# Designing a minibinder against a YbaB/EbfC family protein

The target is a YbaB/EbfC DNA-binding family protein from Micromonosporaceae, possibly just one domain of it: MQVVVKLRRMSEVSDTQAFLDPDASREYLRSWKENVDRAAARAAAMSEQLERLRATARDDNGLAEVTIDSAGVLVELELTDRIHRYEPRAVARAVMSALREARVKAADRAHDIAVETMGADSLSARTTADRMRQALERPADEDEPDQKGY

We start from this 92-residue minibinder: MDEILEELYRQIQEAKKNKDEEALKRLGHVLIGYYDYLINKIVERGKEDGDEEEAEKERKKLKKEFAPVFKALAKVTKDPMLFSILSLLLED

Computed backbone of the complex, before any changes:
Amino acid sequence: MQVVVKLRRMSEVSDTQAFLDPDASREYLRSWKENVDRAAARAAAMSEQLERLRATARDDNGLAEVTIDSAGVLVELELTDRIHRYEPRAVARAVMSALREARVKAADRAHDIAVETMGADSLSARTTADRMRQALERPADEDEPDQKGY
Amino acid sequence: MDEILEELYRQIQEAKKNKDEEALKRLGHVLIGYYDYLINKIVERGKEDGDEEEAEKERKKLKKEFAPVFKALAKVTKDPMLFSILSLLLED
């Protein structure tokens, strides 16, 4: 029991191997440090790539183009001259439609980033990406206008 | 609490006192990477032993051990992406 607790508390170096064989202890420590450093580097890469993520989408009628970040925050909005042919409510619906599509694209890209950086085998990366998708694709609090043609 | 996790917690508290945002960011990446490393080992062991039910219990225990440290870092970081990742890891 004492040995097991000591091994868990000193996971940087195997206590049993460190006490009995110095050469095995040095190799174990080096391998362990390399694995942790690699895992930290993968987490840093994921964080950096998610921070740079941008997703752009347009509505079906060519009224609006929306760009968002990984948090779903609007970073750019472009409106075309075609908005003059429509009522303000239809333009607002076009923006919201573009935003919904941009959020789907952002969720898809975030998933790809998580897999590419943390690895396809990482359960925590897949869980994180799934939860980001849920957050990005959460329905708006406000009523959505009918999706009939403009 | 895991001895490495206890040390990470202490260093997070010191970096908070020193207002050292670069240290908090590096500690965040180490914390996330270490968590992922341990989760992956539990998953691998569960597949090799054919005992996925026990592996799930171990993962839940690990999450409970890490949760206070995730929360402590999330409360003090000014890095929006680190905050977001930590918050997502805390969700059930």

None of these binders has been made or assayed, so all structures and outcomes are predictions.

The site runs along a target helix from Trp32 to Glu51 and takes in a second stretch from Met118 to Met132. The binder's helix 2 lies against target Trp32, Val36 and Ala43 and reaches Met118 and Leu123, while its helix 4 and tail meet target Ser47, Leu50, Arg131 and Met132. Each mutant is built on the current lead and takes over only if it ranks better.

1. We begin with Y37I, in helix 2, where the tyrosine rests against target Asn35. The mutant ranks better and becomes the current lead. The pose shifts, and isoleucine touches target Trp32, Val36 and Ala39 as well as Asn35, while binder Asn40 gains a hydrogen bond to the backbone of target Leu123. A compact aliphatic side chain probably fits this largely nonpolar patch more easily than a long phenol.

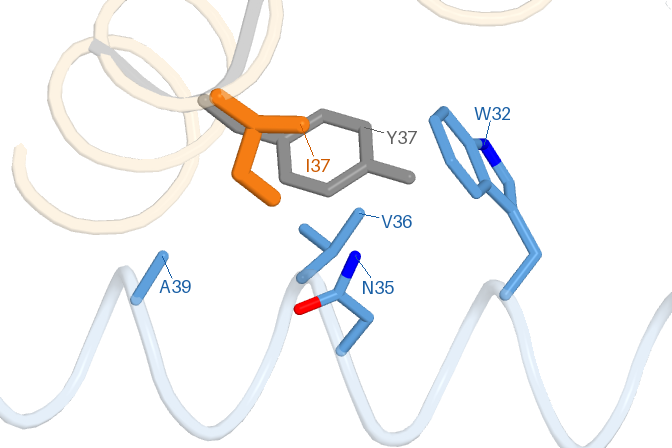
Y37I with target Trp32, Asn35, Val36 and Ala39, the old side chain in gray, the new one in orange and target residues in blue. Here and below, any dashes link polar atoms that lie close in one sampled model; some don't hold up in repeat predictions, and the text doesn't count them.

2. Next is H29F/R59Y. His29, in helix 2, lies over target Ala40, Ala43 and Ala44, and Arg59, in helix 3, grazes target Leu123. The ranking hardly moves. Phenylalanine adds target Ser47 and tyrosine settles against Leu123, but the pose shifts and binder Asn40 loses its hydrogen bond, so gains and losses may cancel.

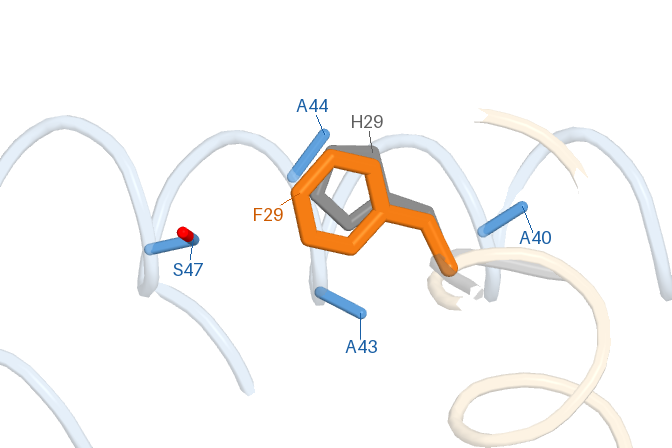
H29F with target Ala40, Ala43, Ala44 and Ser47.

3. In N40R/S84R, the asparagine is the one bonded to the backbone of target Leu123, and the serine, in helix 4, has no stable partner. This pair ranks better and gives us a new lead. In a shifted pose, Arg40 forms a salt bridge with target Asp121 and a hydrogen bond to the Met118 backbone, although it sits near the like charge of target Arg42. Arg84 hydrogen-bonds to target Ser70 and leans on Ala71 and Met132. Binder Asp36 also pairs with target Arg42. Arginine's reach and multiple donors plausibly suit these target loops, but we cannot divide the credit between the replacements.

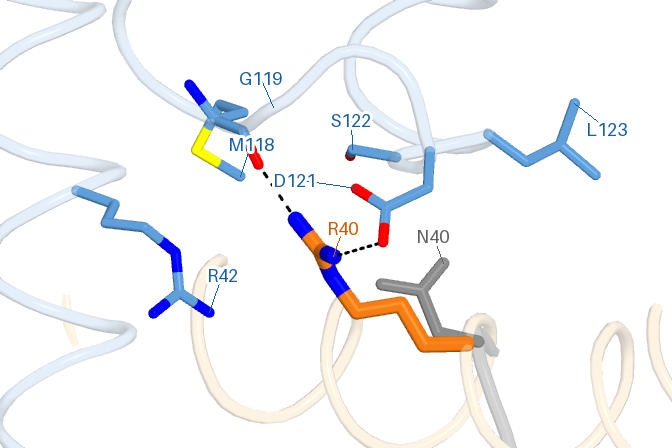
N40R with target Arg42, Met118, Gly119, Asp121, Ser122 and Leu123.

4. Now consider L38D/M81N. Leu38, in helix 2, makes no lasting target contact, while Met81, in helix 4, covers target Ser47, Leu50 and Glu51. The result is level with the current lead. Asp38 finds no partner, and Asn81 gives up Leu50 but hydrogen-bonds to Ser47. As the pose shifts, binder Ile85 picks up Leu50, which may compensate.

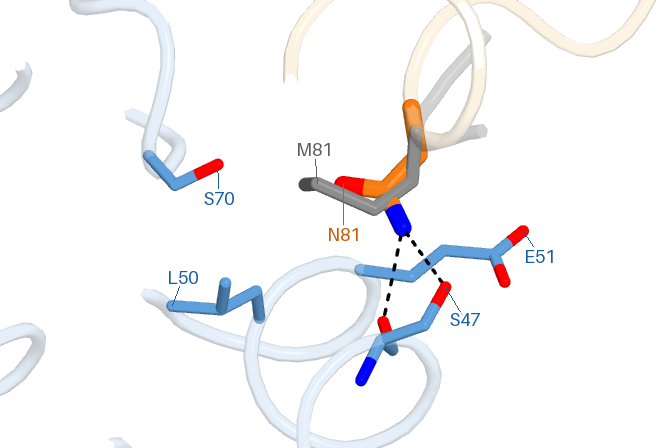
M81N with target Ser47, Leu50, Glu51 and Ser70.

5. I4M/I39V changes a helix 1 residue touching target Trp32 and a helix 2 residue touching target Leu123. It ranks about the same. Methionine moves over to target Val36 and valine keeps Leu123, so both positions seem to allow some variety in hydrophobic shape.

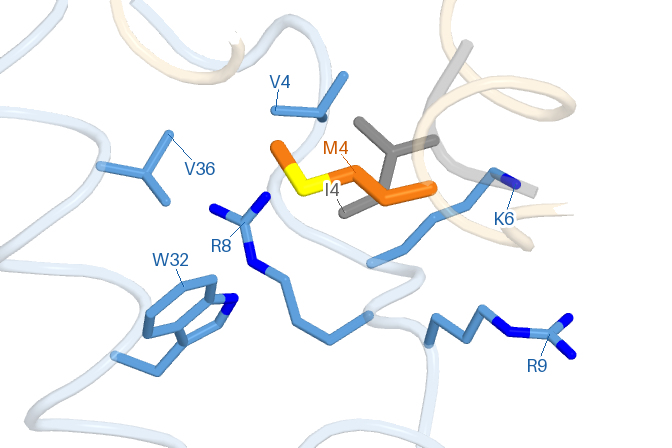
I4M with target Val4, Lys6, Arg8, Arg9, Trp32 and Val36.

6. I42V trims a helix 2 residue with no regular target contact. We see no real change in rank. Valine has no partner either, and a new contact between binder Leu27 and target Val3 brings no evident benefit.

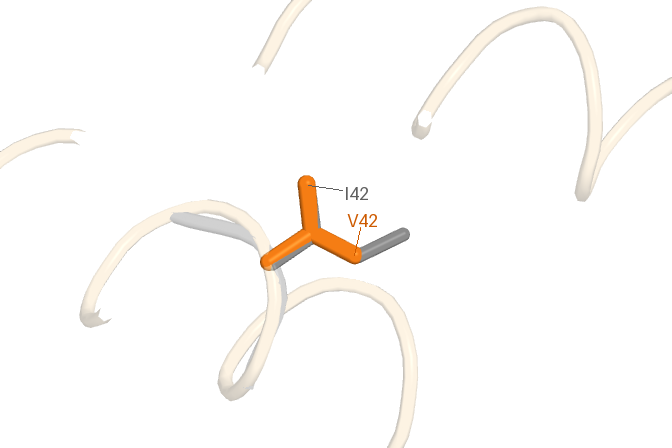
I42V, with the old binder laid onto the new pose and no target residue close enough to draw.

7. R40Y/M81K replaces the arginine paired with target Asp121 and the methionine on target Leu50. This mutant ranks far worse, with no reliable binding pose. Tyrosine cannot form the salt bridge, and lysine brings a charge toward a partly nonpolar patch. Either could be responsible, though the earlier Asn81 mutant suggests that methionine itself is dispensable.

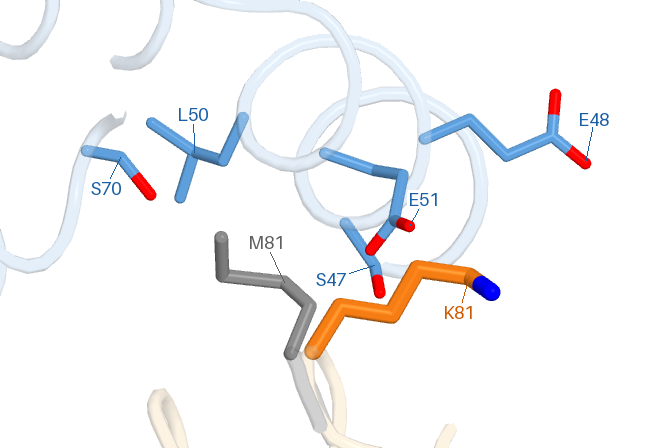
M81K with target Ser47, Glu48, Leu50, Glu51 and Ser70.

8. With E44D we shorten a helix 2 acid that has no steady hold on the target. The ranking is essentially unchanged. Aspartate keeps the charge and also stays unengaged, which likely explains the indifference.

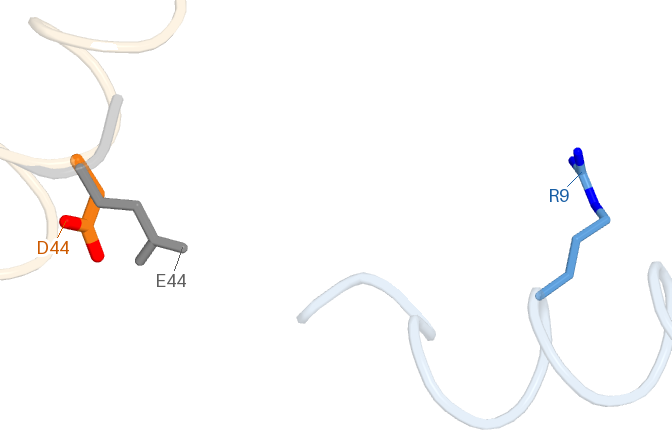
E44D with target Arg9.

9. E48P replaces another helix 2 glutamate lacking a target partner. It ranks alongside the current lead. Proline makes no contact, although binder helix 1 now touches target Val3, Lys6 and Met10. Proline often disrupts helices, but may be tolerated here because it falls near the helix's end.

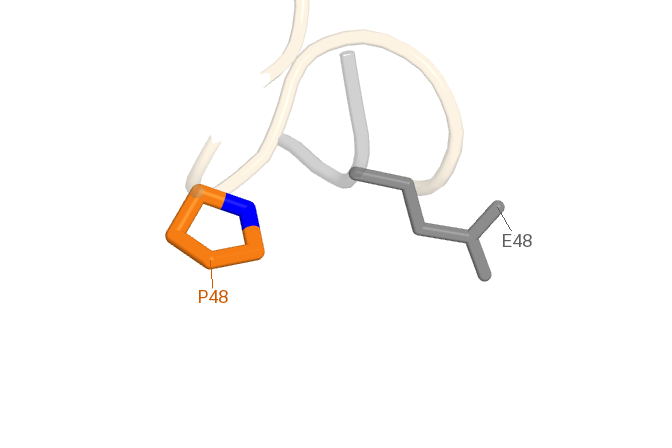
E48P, with the old binder laid onto the new pose and no target residue near enough to show.

10. R40K/L89R changes the arginine that engages target Met118 and Asp121, along with a helix 4 leucine that only brushes target Ser124, Thr128 and Arg131. The rank falls sharply, and no dependable pose emerges. Lysine keeps the charge but may not reproduce arginine's hydrogen bonds, and Arg89 could be repelled by target Arg131. The two effects cannot be separated.

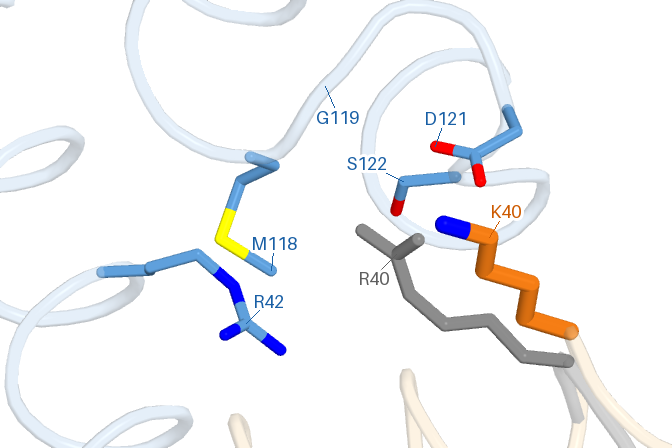
R40K, laid onto the earlier design's pose, with target Arg42, Met118, Gly119, Asp121 and Ser122.

11. L88E concerns a helix 4 leucine that lies against target Arg131 and Met132 and has a backbone hydrogen bond with Arg131. The mutant ranks worse. Glutamate touches target Thr128 and Arg131 but forms no salt bridge, and both the hydrogen bond and the Met132 contact disappear. This spot apparently prefers nonpolar packing, despite the positive charge next door.

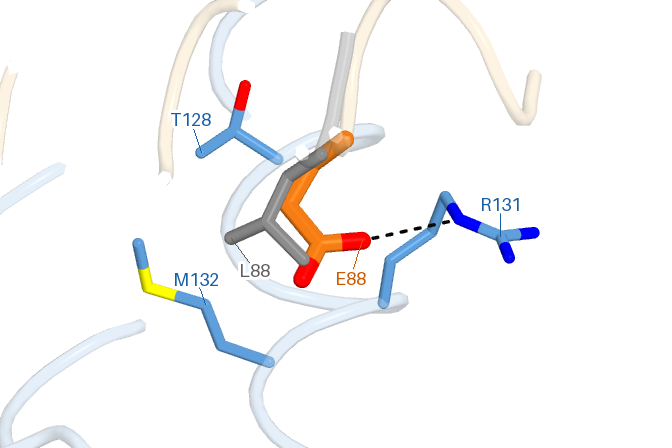
L88E with target Thr128, Arg131 and Met132.

12. In the tail, E91Q neutralizes a glutamate that meets target Arg131 through a salt bridge, packing and a backbone hydrogen bond. Its rank is much the same. The pose shifts, and glutamine keeps everything but the salt bridge, suggesting that this charge pair contributes little.

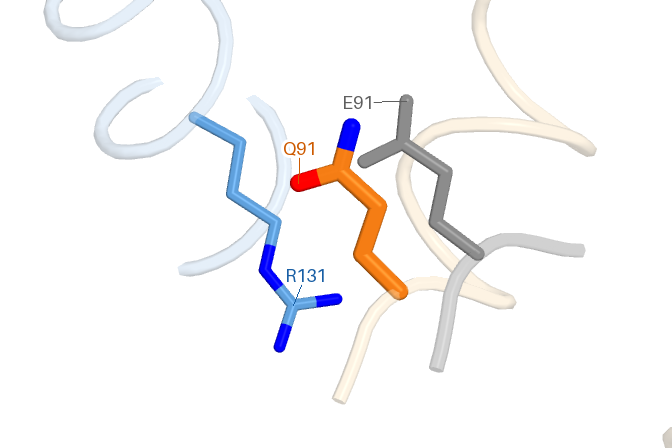
E91Q with target Arg131.

13. We turn to Y34D/R84L. Tyr34, in helix 2, rests on target Trp32, and Arg84 hydrogen-bonds to target Ser70. The pair ranks far worse, and the prediction settles on no trustworthy pose. Aspartate is a poor partner for a tryptophan ring and leucine's side chain cannot donate hydrogen bonds, so either loss, or both, may be the cause.

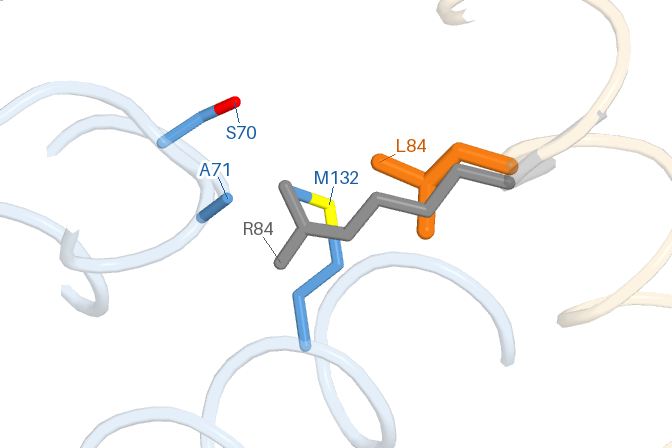
R84L, laid onto the earlier design's pose, with target Ser70, Ala71 and Met132.

14. In G33Y/D92Q, the helix 2 glycine lightly touches target Ala39, Ala40 and Ala43, and the terminal aspartate skims target Arg131. Here the ranking is far worse. Tyrosine contacts target Ala39, Arg42 and Met118, hydrogen-bonding to Arg42, and Gln92 makes a backbone hydrogen bond with Arg131. But the pose shifts, binder Asp36 loses its salt bridge, and binder Ile37 leaves target Trp32 and Val36. The ring probably wedges the helices apart, though the tail replacement may also contribute.

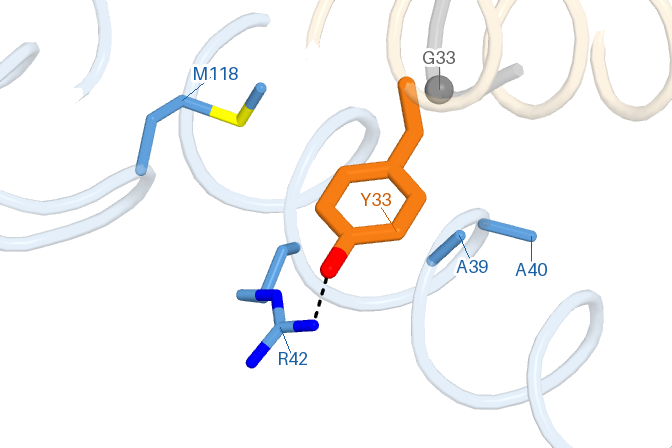
G33Y with target Ala39, Ala40, Arg42 and Met118.

15. I37L/K61R alters the isoleucine on target Trp32, Asn35, Val36 and Ala39, plus a helix 3 lysine with no stable target contact. Neither a gain nor a loss shows in the ranking. Leucine keeps only Trp32 and Asn35, and Arg61 stays unengaged. Position 37 seems to care more about aliphatic character than exact branching.

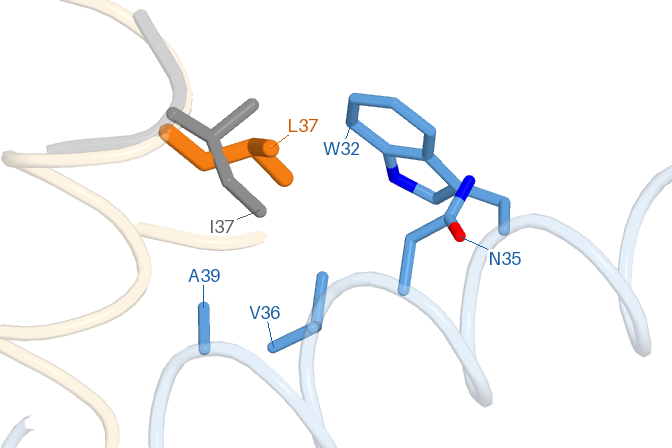
I37L with target Trp32, Asn35, Val36 and Ala39.

16. L62V/E91M combines a helix 3 leucine that has no target partner with the tail glutamate paired to target Arg131. The mutant roughly ties with the current lead. Valine makes no contact, while methionine preserves the packing and backbone hydrogen bond, again suggesting that the charge at 91 is optional.

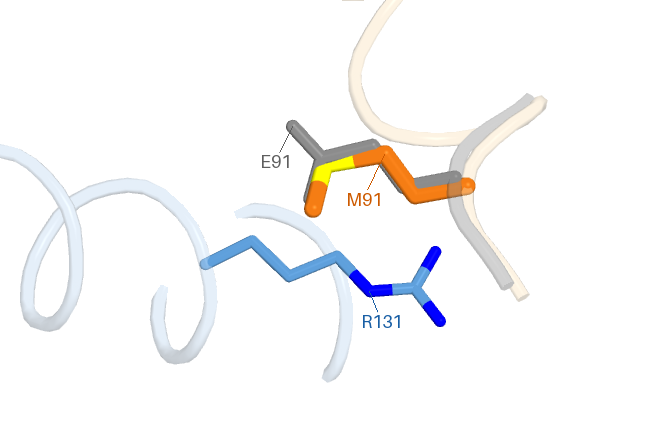
E91M with target Arg131.

17. H29F/L38Q changes the histidine over target Ala40, Ala43 and Ala44 and the unengaged Leu38. It ranks no differently to speak of. Phenylalanine again adds target Ser47, glutamine finds no partner, and binder Ile37 loses target Trp32. Either ring appears adequate on this flat, alanine-rich surface.

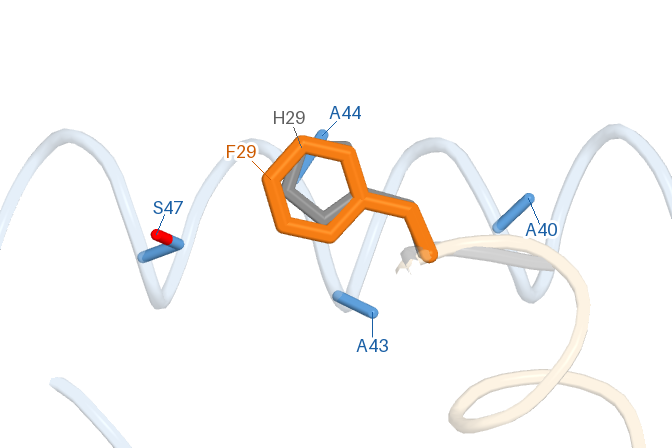
H29F with target Ala40, Ala43, Ala44 and Ser47.

The best design overall is the third mutant, which carries Y37I/N40R/S84R, ranks far better than the start and has a confidently predicted interface: MDEILEELYRQIQEAKKNKDEEALKRLGHVLIGYYDILIRKIVERGKEDGDEEEAEKERKKLKKEFAPVFKALAKVTKDPMLFRILSLLLED

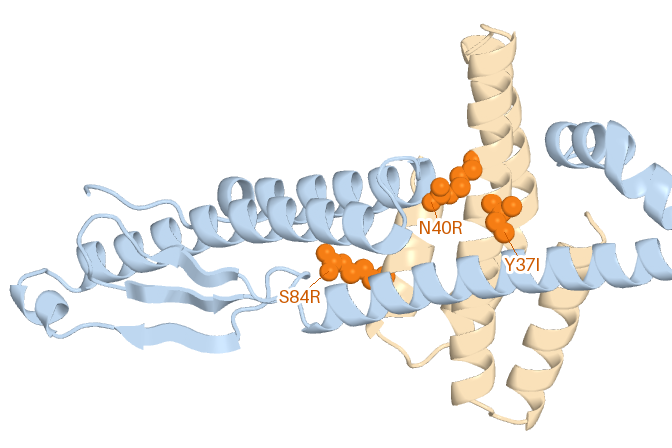
The final complex, with the target in pale blue, the binder in pale orange and side chains that differ from the start as orange spheres.

So what does this target want? The predictions favor an aliphatic residue at binder position 37, facing target Trp32 and Val36, and leucine at 88, against target Met132. They favor arginines at 40 and 84, reaching target Asp121 and Ser70, with binder Asp36 paired to target Arg42. Every mutant that replaces either arginine ranks far worse, although each also carries a second replacement. Binder positions 4, 29, 39 and 91 accept some variety, and position 81 accepts asparagine.

The predictions argue against an acid at binder position 88. More tentatively, because these come from paired replacements, they argue against bulk at 33, an acid at 34 and positive charge at 81 or 89. Extra contacts are not enough in themselves, particularly when they displace helix 2 from its seat on the target.